# Mutating an antibody Fv against a bacterial isomerase

The target is a putative phosphoribosylformimino-5-aminoimidazole carboxamide ribotide isomerase from Pseudomonadota.

Target sequence (residues named without a prefix): MPIPSAIKLHKASKTLELRYGEQSYQLSAEFLRVHSPSAEVQGHGKPILQTGKLNVGLERIEPAGNYALKLCFDDGHDSGLYTWEYLYELATRQDQLWAEYLTQLSAAGQSRDPNESVVRLIL

Starting Fv (heavy chain H:, light chain L:, each numbered sequentially): VH: EVQLVESGAEVKKPGSSVKVSCKASGYIFPLNSYHWVRQAPGQGLEWMGGIEPLIDQTYYAQKFQGRVTITADESTSTAYMELSSLRSEDTAVYYCARSDGNKPDVLDVWGQGTTVTVSS VL: QSALTQPASVSGSLGQSVTISCTGTSSDIIGKNPVSWYQQHPGKAPNLMIYESNRASGVSNRFSGSKSGNTASLTISGLQAEDEADYYCSSVARRNVFVFGGGTKLTVL

Predicted starting complex, target first:
Amino acid sequence: MPIPSAIKLHKASKTLELRYGEQSYQLSAEFLRVHSPSAEVQGHGKPILQTGKLNVGLERIEPAGNYALKLCFDDGHDSGLYTWEYLYELATRQDQLWAEYLTQLSAAGQSRDPNESVVRLIL
Amino acid sequence: EVQLVESGAEVKKPGSSVKVSCKASGYIFPLNSYHWVRQAPGQGLEWMGGIEPLIDQTYYAQKFQGRVTITADESTSTAYMELSSLRSEDTAVYYCARSDGNKPDVLDVWGQGTTVTVSS
Amino acid sequence: QSALTQPASVSGSLGQSVTISCTGTSSDIIGKNPVSWYQQHPGKAPNLMIYESNRASGVSNRFSGSKSGNTASLTISGLQAEDEADYYCSSVARRNVFVFGGGTKLTVL
């Protein structure tokens, strides 16, 4: 599977840059945060919609074994291990996945903005 | 298999700098971390610093902060250590060593060592 | 000097067992992080022998490692002449920040 040749953390812009040879992808910290592969987000097969993450940034990145990257977010979330395959999927499908996320937020009456009052739906 | 081959021995004058190379044979160079450990004559092992090339993250022992610079070149699979403002106490064998994700925080492959002699 | 303390030397007779200790000067190093052991023969690079309780590839089952509290131990059974070397323990203060013990010279009598 594709493995990045270089990874750059851009703290000021809150983005992760993934390079695959000459090809480069930039993923926002919010996008990565709401698609975290952690059990907290994936809900043991029933994904939990992540809301209010507009201002989340990346604090630190660490390789995990030879197979994944651990992302440590500035909201304290650090339990997700992003495999090289999953990172490539996120990078190449980010427009689609982002559109799906925004649709889910709208359908749930939820917001990216942590400071907005929202009504939570019972699922 | 990963092998680490270091550059040749060097004789340096006090106040100058030395740059030691460590070439890794292997196609997963950026996934490893590479570290420099020195050993003065008759002395023990002393960790100086390291680098994770994939994320361009460096680590330095406080003793060497400001004098040591560690870099990596992915295109040649080579890590470098540069030590500046050399003194006679810097006479040592300089080893490169690597860690990978299967044995995190363990140095499982070592180079042959580079002897650096600092004398006037 | 080092955050990890080892005896300067140990000795044992052929066929006997010897244990080399490694004690952290801070309770946060050995108790929280993996410990590894390296063998170094004169004029040669160090060689990984043990990481935690696992032997590195090709290392004899005469070598074993253990850890209790803030002390790690390397035990070498059935001592052979080739075991005469310097032995270093190592751990980390944090990810990728290494610490070495001062080393132990093993003499085989």
């Amino acid at each position: 599977m594709p493995i990045p040749s270089a990874i750059k953390l851009h703290k000021a812009s809150k983005t992760l840059e993934l390079r695959y040879g000459e090809q480069s992808y930039q993923l926002s910290a919010e996008f990565l945060r709401v698609h975290s592969p952690s059990a907290e987000v994936q809900g043991h097969g029933k994904p939990i919609l992540q809301t209010g993450k507009l201002n989340v940034g990346l604090e630190r990145i660490e390789p995990a074994g030879n197979y994944a990257l651990k992302l440590c977010f500035d909201d304290g979330h650090d339990s997700g291990l992003y495999t090289w395959e999953y990172l490539y999927e996120l990078a190449t499908r980010q427009d689609q996945l982002w559109a799906e996320y925004l649709t889910q937020l709208s359908a749930a009456g939820q917001s990216r903005d942590p400071n907005e009052s929202v009504v939570r739906l019972i699922l | 298999e990963v092998q680490l081959v270091e550059s040749g021995a060097e004789v340096k004058k006090p106040g100058s700098s030395v740059k030691v190379s460590c070439k890794a044979s292997g196609y997963i160079f950026p996934l490893n971390s590479y570290h420099w450990v020195r050993q003065a004559p008759g002395q023990g092992l002393e960790w100086m610093g390291g680098i994770e090339p994939l994320i361009d993250q460096t680590y330095y022992a406080q003793k060497f902060q400001g004098r040591v610079t560690i870099t990596a070149d992915e295109s040649t699979s080579t890590a470098y250590m540069e030590l500046s403002s050399l003194r006679s106490e810097d006479t040592a064998v300089y080893y490169c060593a690597r860690s990978d994700g299967n044995k995190p925080d363990v140095l499982d492959v070592w180079g042959q060592g580079t002897t650096v002699t600092v004398s006037s | 000097q080092s955050a990890l303390t080892q005896p300067a030397s140990v000795s044992g007779s052929l066929g006997q067992s010897v244990t080399i200790s490694c004690t952290g000067t801070s309770s946060d190093i050995i108790g929280k992080n993996p410990v590894s052991w390296y063998q170094q023969h004169p004029g040669k690079a160090p060689n990984l022998m043990i990481y935690e309780s696992n032997r590195a590839s090709g290392v004899s089952n005469r070598f074993s490692g253990s850890k209790s509290g803030n002390t790690a131990s390397l035990t070498i059974s059935g001592l052979q002449a080739e075991d005469e070397a310097d032995y270093y323990c190592s751990s980390v203060a944090r990810r990728n920040v290494f610490v070495f013990g001062g080393g132990t010279k093993l003499t085989v009598l």

Every structure and binding outcome here is predicted from a model of the interface, not measured.

## Round 1: H:Ile55Phe and H:Gly101Gln

What does enlarging these two residues do? Computed binding goes down, so the starting design remains the incumbent. In it, H:Ile55 rests against the target's Ile61, and the H:Gly101 backbone hydrogen-bonds to Asn66. The variant cannot be placed reliably, leaving its contacts unknown.

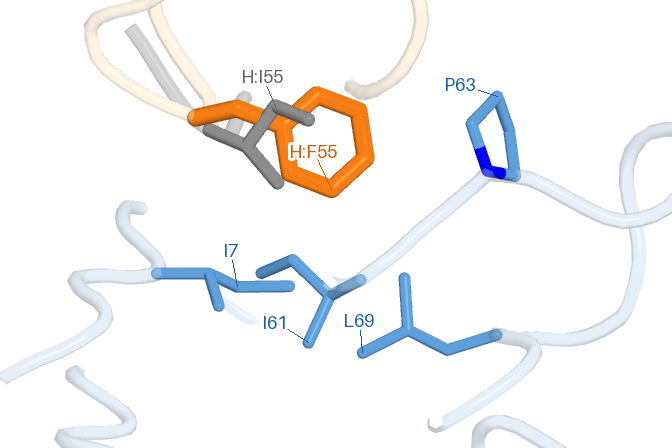
H:Ile55Phe is shown near Ile7, Ile61, Pro63 and Leu69, with the old side chain gray, the new one orange and target residues blue. Dashes in these pictures mark polar contacts in a single prediction; the text follows the consensus of the predictions, so the two can differ.

## Round 2: H:Ser33Ala, H:Ile55Phe and H:Asn102Asp

How does the same phenylalanine fare with different partners? This trio is predicted to stabilize the complex and becomes the incumbent. H:Phe55 reaches beyond Ile61 to Ile7, Pro63 and Leu69, a nonpolar patch suited to an aromatic ring. Where H:Asn102 only grazed Asn66, aspartate hydrogen-bonds to its backbone and side chain. Neither residue at H:33 makes lasting contact. Elsewhere, H:Glu74 meets Ser5 and L:Arg95 leaves Glu62. No single mutation can take the credit.

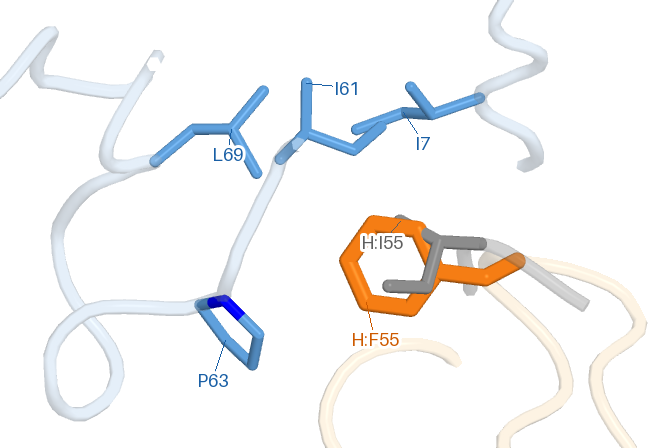
H:Ile55Phe appears with target residues Ile7, Ile61, Pro63 and Leu69.

## Round 3: H:Asp100Gly and H:Asp102Tyr

What follows from replacing these CDR-H3 aspartates? Computed binding falls sharply, and the incumbent stays. H:Asp100 lay against Asn66 while H:Asp102 hydrogen-bonded to it. The variant has no dependable model, but losing these short polar partners plausibly matters.

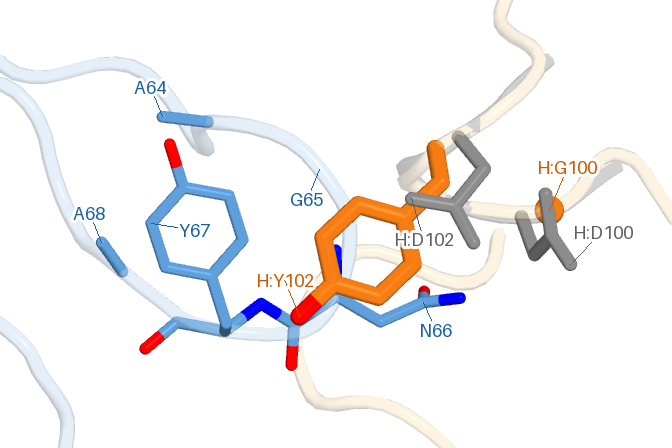
H:Asp100Gly and H:Asp102Tyr are overlaid on the earlier design's pose, beside target residues Ala64 to Ala68.

## Round 4: H:Leu31Phe and H:Gly101Leu

How is extra nonpolar bulk received? It is predicted to destabilize the complex greatly and is dropped. In the incumbent, H:Leu31 nestles against Ile3 and Trp84, and the H:Gly101 backbone bonds to Asn66. Either site might be crowded, though the new arrangement is too uncertain to tell.

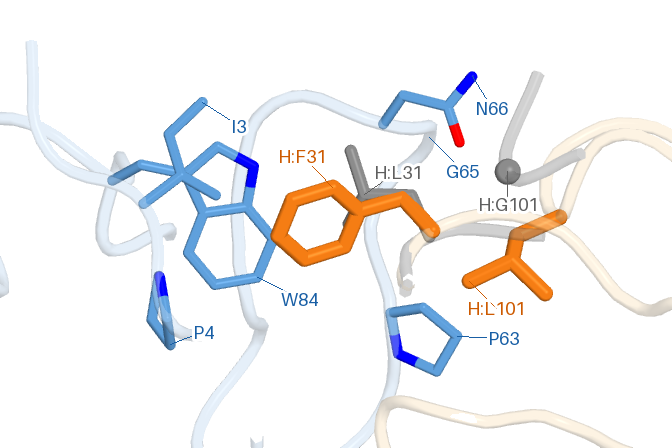
H:Leu31Phe and H:Gly101Leu are drawn with target residues including Ile3, Gly65, Asn66 and Trp84.

## Round 5: H:Phe55Ile and L:Lys32Ser

What if isoleucine returns, alongside a light-chain serine? Computed binding is about level, and the incumbent stands. H:Ile55 keeps Ile61 and Pro63 but gives up Ile7 and Leu69, while H:Leu54 gains Trp84. Position L:32 has no consistent contact either way. The ring's wider reach therefore seems dispensable in this setting.

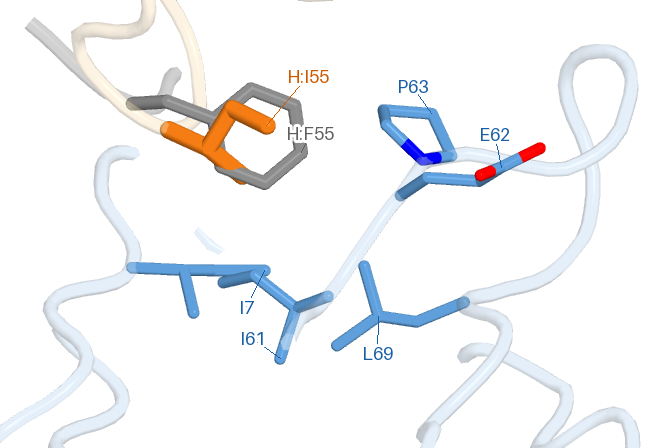
H:Phe55Ile is shown with target residues Ile7, Ile61, Glu62, Pro63 and Leu69.

## Round 6: H:Leu54Val and H:Gly101Ala

What comes of trimming one residue and extending another? Predicted binding hardly moves, and neither mutation is kept. H:Val54 loses Pro4 but retains Ala6, Ile7 and the backbone hydrogen bond to Ile7. H:Ala101 trades glycine's hydrogen bond for packing against Gly65 and Asn66, and H:Asp102 also meets Gly65. Gains and losses may cancel.

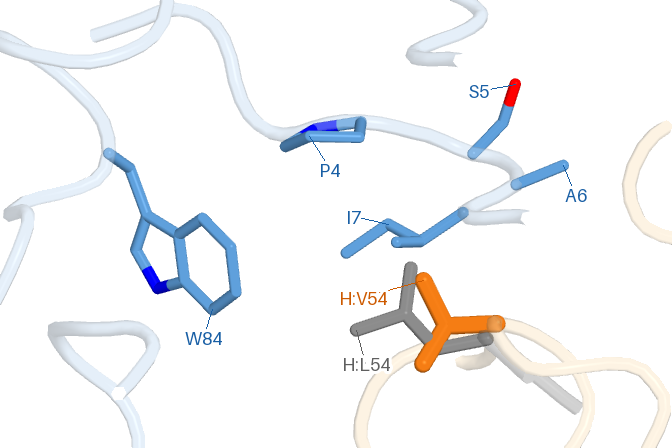
H:Leu54Val appears beside target residues Pro4 to Ile7 and Trp84.

## Round 7: H:Pro30Arg and L:Ala93Ile

How does the complex respond to this pair? Computed binding goes up, and both carry forward. H:Pro30 only brushed Pro4 and Ser5. Arginine, long and rich in hydrogen-bond donors, lies along Ile3, Pro4 and Ser5 and bonds to the backbone of the first two. H:Tyr27 and H:Asp100 gain interactions with Asn66, H:Leu54 regains Trp84, and H:Glu74 leaves Ser5. With no persistent contact at L:93, arginine is the likelier cause, though it is not tested alone.

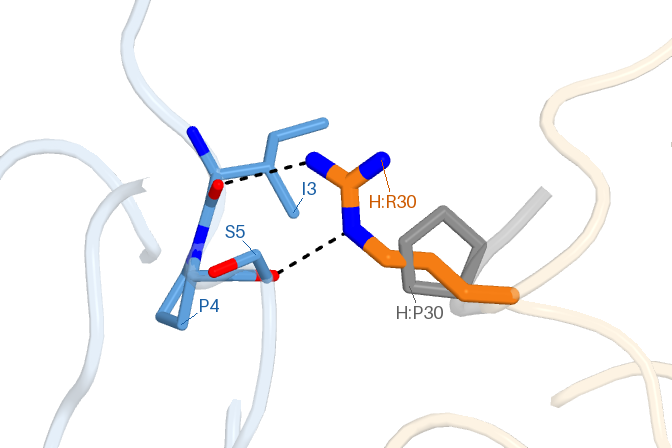
H:Pro30Arg is drawn with target residues Ile3, Pro4 and Ser5.

## Round 8: H:Ile28Tyr and L:Arg95Lys

What do a new ring and a swap of basic residues bring? They are predicted to destabilize the complex severely, so the incumbent holds. H:Ile28 skimmed Ile3, and L:Arg95 lay against Glu62 in the incumbent. Without a trustworthy model of the variant, the contacts do not explain the loss.

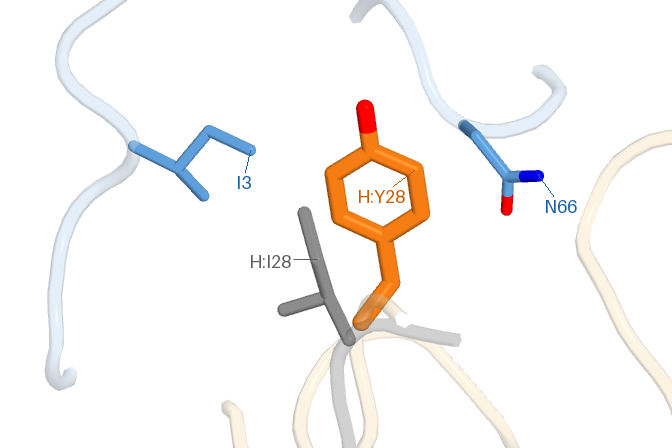
H:Ile28Tyr is shown with target residues Ile3 and Asn66.

## Round 9: H:Arg30His and H:Gly101Ser

Where do histidine and serine take the design? Computed binding drops steeply, and both are discarded. H:Arg30 bonded to the Ile3 and Pro4 backbone, and H:Gly101 to Gly65 and Asn66. No clear pose emerges, but histidine may lack the reach, or serine may disturb the close backbone approach.

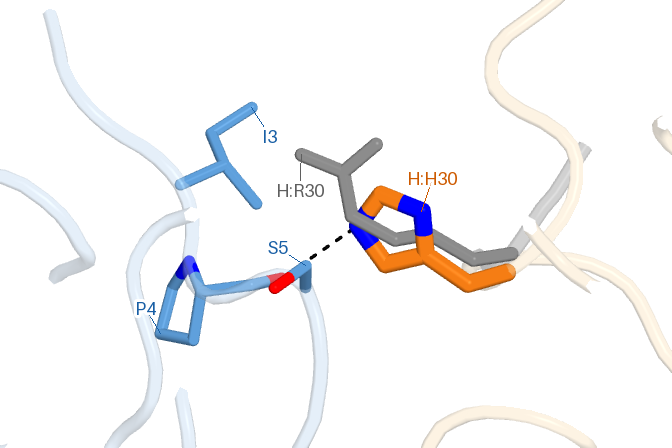
H:Arg30His appears with target residues Ile3, Pro4 and Ser5.

## Round 10: H:Tyr27His, H:Arg30Trp and H:Gly101Asn

What happens when these contact residues change together? Predicted binding goes far down, leaving the incumbent in place. The mutations alter two partners of Asn66 and remove the arginine, whose backbone bonds a rigid tryptophan probably cannot reproduce. The resulting contacts are uncertain.

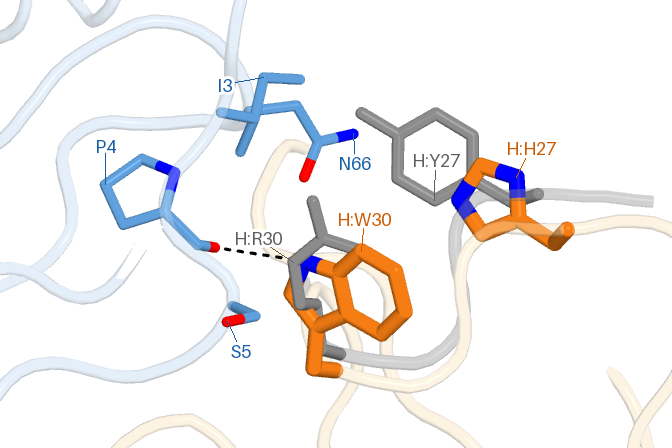
H:Arg30Trp and H:Tyr27His are drawn with target residues Ile3, Pro4, Ser5 and Asn66.

## Round 11: H:Tyr27Ser, H:Asp100Tyr and H:Asp102Gln

How does remodelling the surroundings of Asn66 turn out? Strong destabilization is predicted, and nothing is kept. H:Tyr27 leaned on Asn66 while both aspartates hydrogen-bonded to it. Carboxylates suit an asparagine's amide donors, so their removal may be costly, although the variant has no reliable pose.

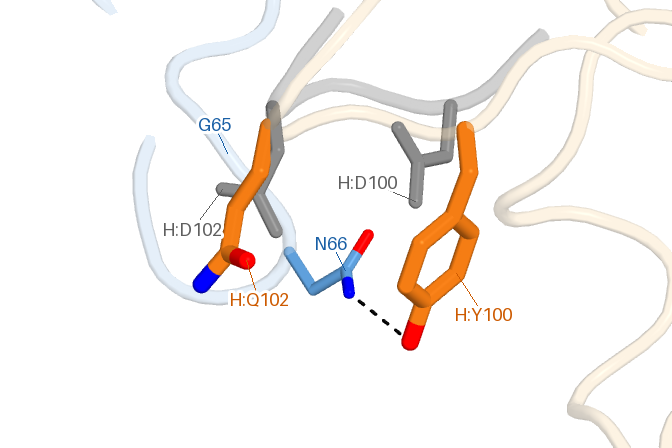
H:Asp100Tyr and H:Asp102Gln are shown beside target residues Gly65 and Asn66.

## Round 12: H:Arg30Pro, H:Glu52Asn and H:Phe55Ile

What do two reversions and an asparagine yield? Computed binding goes down heavily, and the incumbent remains. Proline forfeits the backbone bonds and merely grazes Ser5, while isoleucine loses Ile7 and Leu69. H:52 stays marginal to Pro63. H:Tyr27 and H:Asp100 release Asn66, though L:Arg95 gains a bond to the Pro63 backbone. Since round 5 tolerates H:Phe55Ile, losing arginine is the leading suspect.

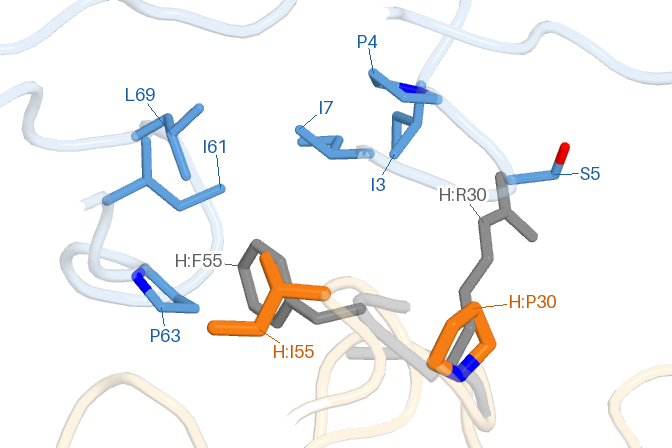
H:Phe55Ile and H:Arg30Pro appear with target residues Ile3 to Ser5, Ile7, Ile61, Pro63 and Leu69.

## Round 13: H:Tyr27Phe, H:Leu31Met and H:Gly101Lys

How do two conservative swaps combine with a lysine? The set is predicted to destabilize the complex markedly and is rejected. The old residues touched Asn66, Ile3, Trp84 and Gly65, but the new ones cannot be located confidently. Lysine, the most drastic change, may obstruct the approach to Gly65.

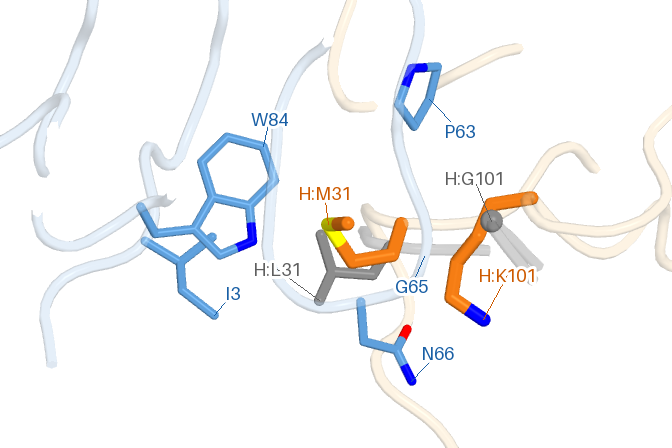
H:Gly101Lys and H:Leu31Met are drawn with target residues Ile3, Pro63, Gly65, Asn66 and Trp84.

## Round 14: H:Tyr27Asp and H:Gly101His

What about aspartate and histidine at these sites? Computed binding plunges, so the incumbent continues. The tyrosine ring beside Asn66 disappears, and bulk arrives where glycine bonded to Gly65 and Asn66. Either could be responsible, as the variant's placement is unresolved.

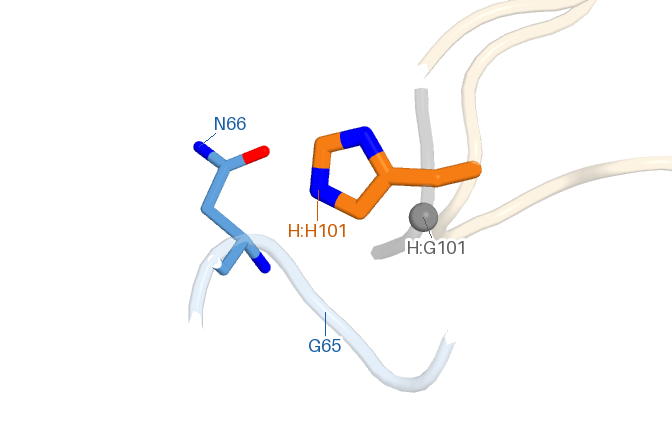
H:Gly101His is shown with target residues Gly65 and Asn66.

## Round 15: H:Arg30Pro, H:Lys103Tyr and L:Val92Ser

How does proline fare in new company? Predicted binding is far lower, and the set is dropped. The variant has no credible pose. Of the replaced residues, only H:Arg30 steadily engaged the target, again suggesting that its backbone bonds matter.

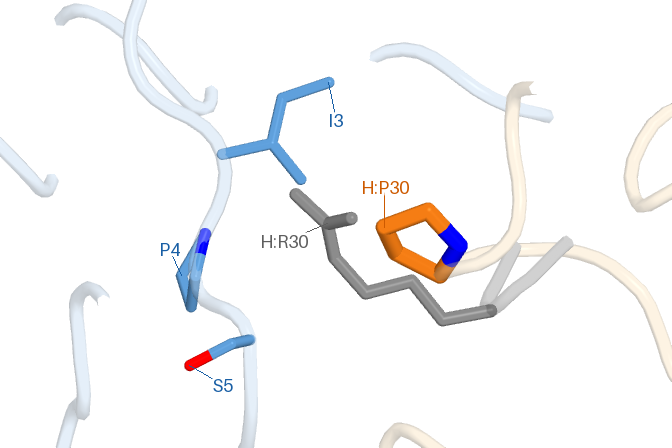
H:Arg30Pro appears beside target residues Ile3, Pro4 and Ser5.

## Round 16: H:Asp105His and L:Val92Tyr

What does adding a ring to each CDR3 do? The pair is predicted to stabilize the complex and joins the incumbent. Neither position has a lasting target contact before or after, so contacts do not explain the gain. An indirect effect on loop shape is possible.

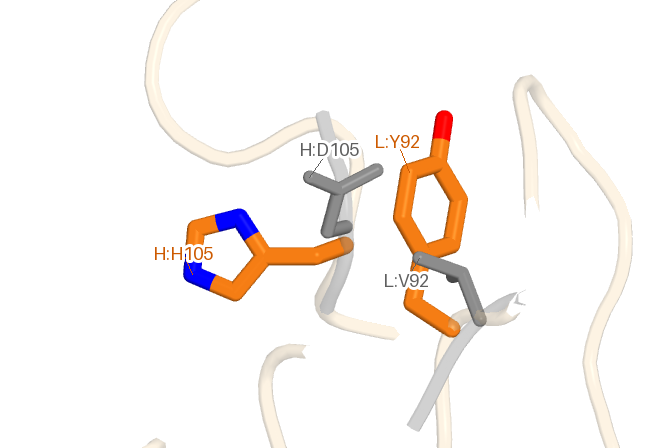
H:Asp105His and L:Val92Tyr are shown with no target residue near enough to draw.

## Round 17: H:Arg30Ser and H:Phe55Leu

What results from shrinking both side chains? Computed binding goes down a long way, and the incumbent is retained. Serine keeps the Pro4 backbone bond and the Ser5 contact but loses Ile3. Leucine covers only Ile61 and Pro63. Hydrogen bonds from H:Asp100 to Asn66, H:Gly101 to Gly65 and L:Arg95 to Ile61 also vanish. New contacts from H:Glu74 to Ser5 and H:Asp102 to Asn66 apparently cannot compensate.

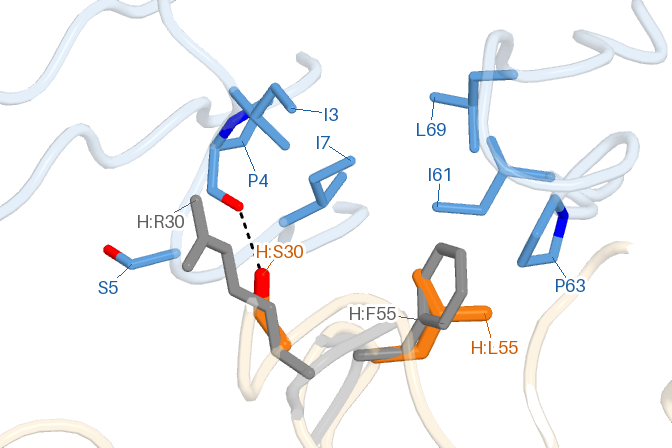
H:Phe55Leu and H:Arg30Ser are drawn with target residues Ile3 to Ser5, Ile7, Ile61, Pro63 and Leu69.

## The resulting design

The best design comes from round 16, with predicted binding far above the start. It carries H:Pro30Arg, H:Ser33Ala, H:Ile55Phe, H:Asn102Asp, H:Asp105His, L:Val92Tyr and L:Ala93Ile.

Its sequence: VH: EVQLVESGAEVKKPGSSVKVSCKASGYIFRLNAYHWVRQAPGQGLEWMGGIEPLFDQTYYAQKFQGRVTITADESTSTAYMELSSLRSEDTAVYYCARSDGDKPHVLDVWGQGTTVTVSS VL: QSALTQPASVSGSLGQSVTISCTGTSSDIIGKNPVSWYQQHPGKAPNLMIYESNRASGVSNRFSGSKSGNTASLTISGLQAEDEADYYCSSYIRRNVFVFGGGTKLTVL

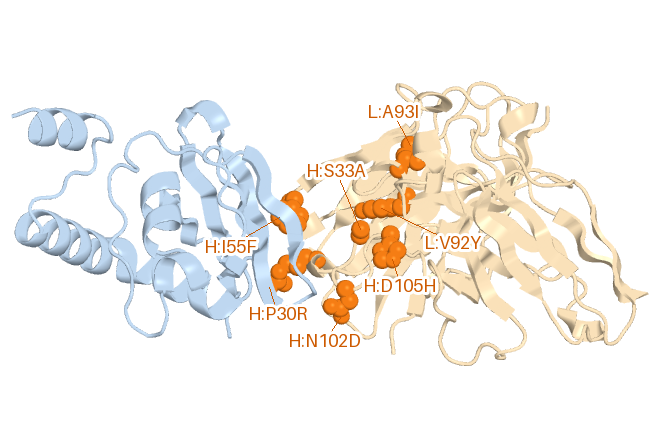
The whole final complex shows the target in pale blue, the binder in pale orange and side chains that differ from the start as orange spheres.

## What this target wants

The predictions favor a long hydrogen-bond donor, arginine, at H:30 for the backbone of Ile3 and Pro4. They favor nonpolar side chains at H:31 and H:54 against Ile3, Ile7 and Trp84, with H:54 also bonding to the Ile7 backbone. At H:55, phenylalanine covers the patch around Ile61 most fully, though isoleucine can be tolerated, and L:Arg95 bonds to the Ile61 backbone. Around Asn66, the preferred set is H:Tyr27, H:Asp100, H:Gly101 and H:Asp102.

The predictions argue against replacing H:Arg30, removing both of those aspartates, or exceeding alanine's size at H:101. Because mutations always come in groups here, each of these preferences is an inference.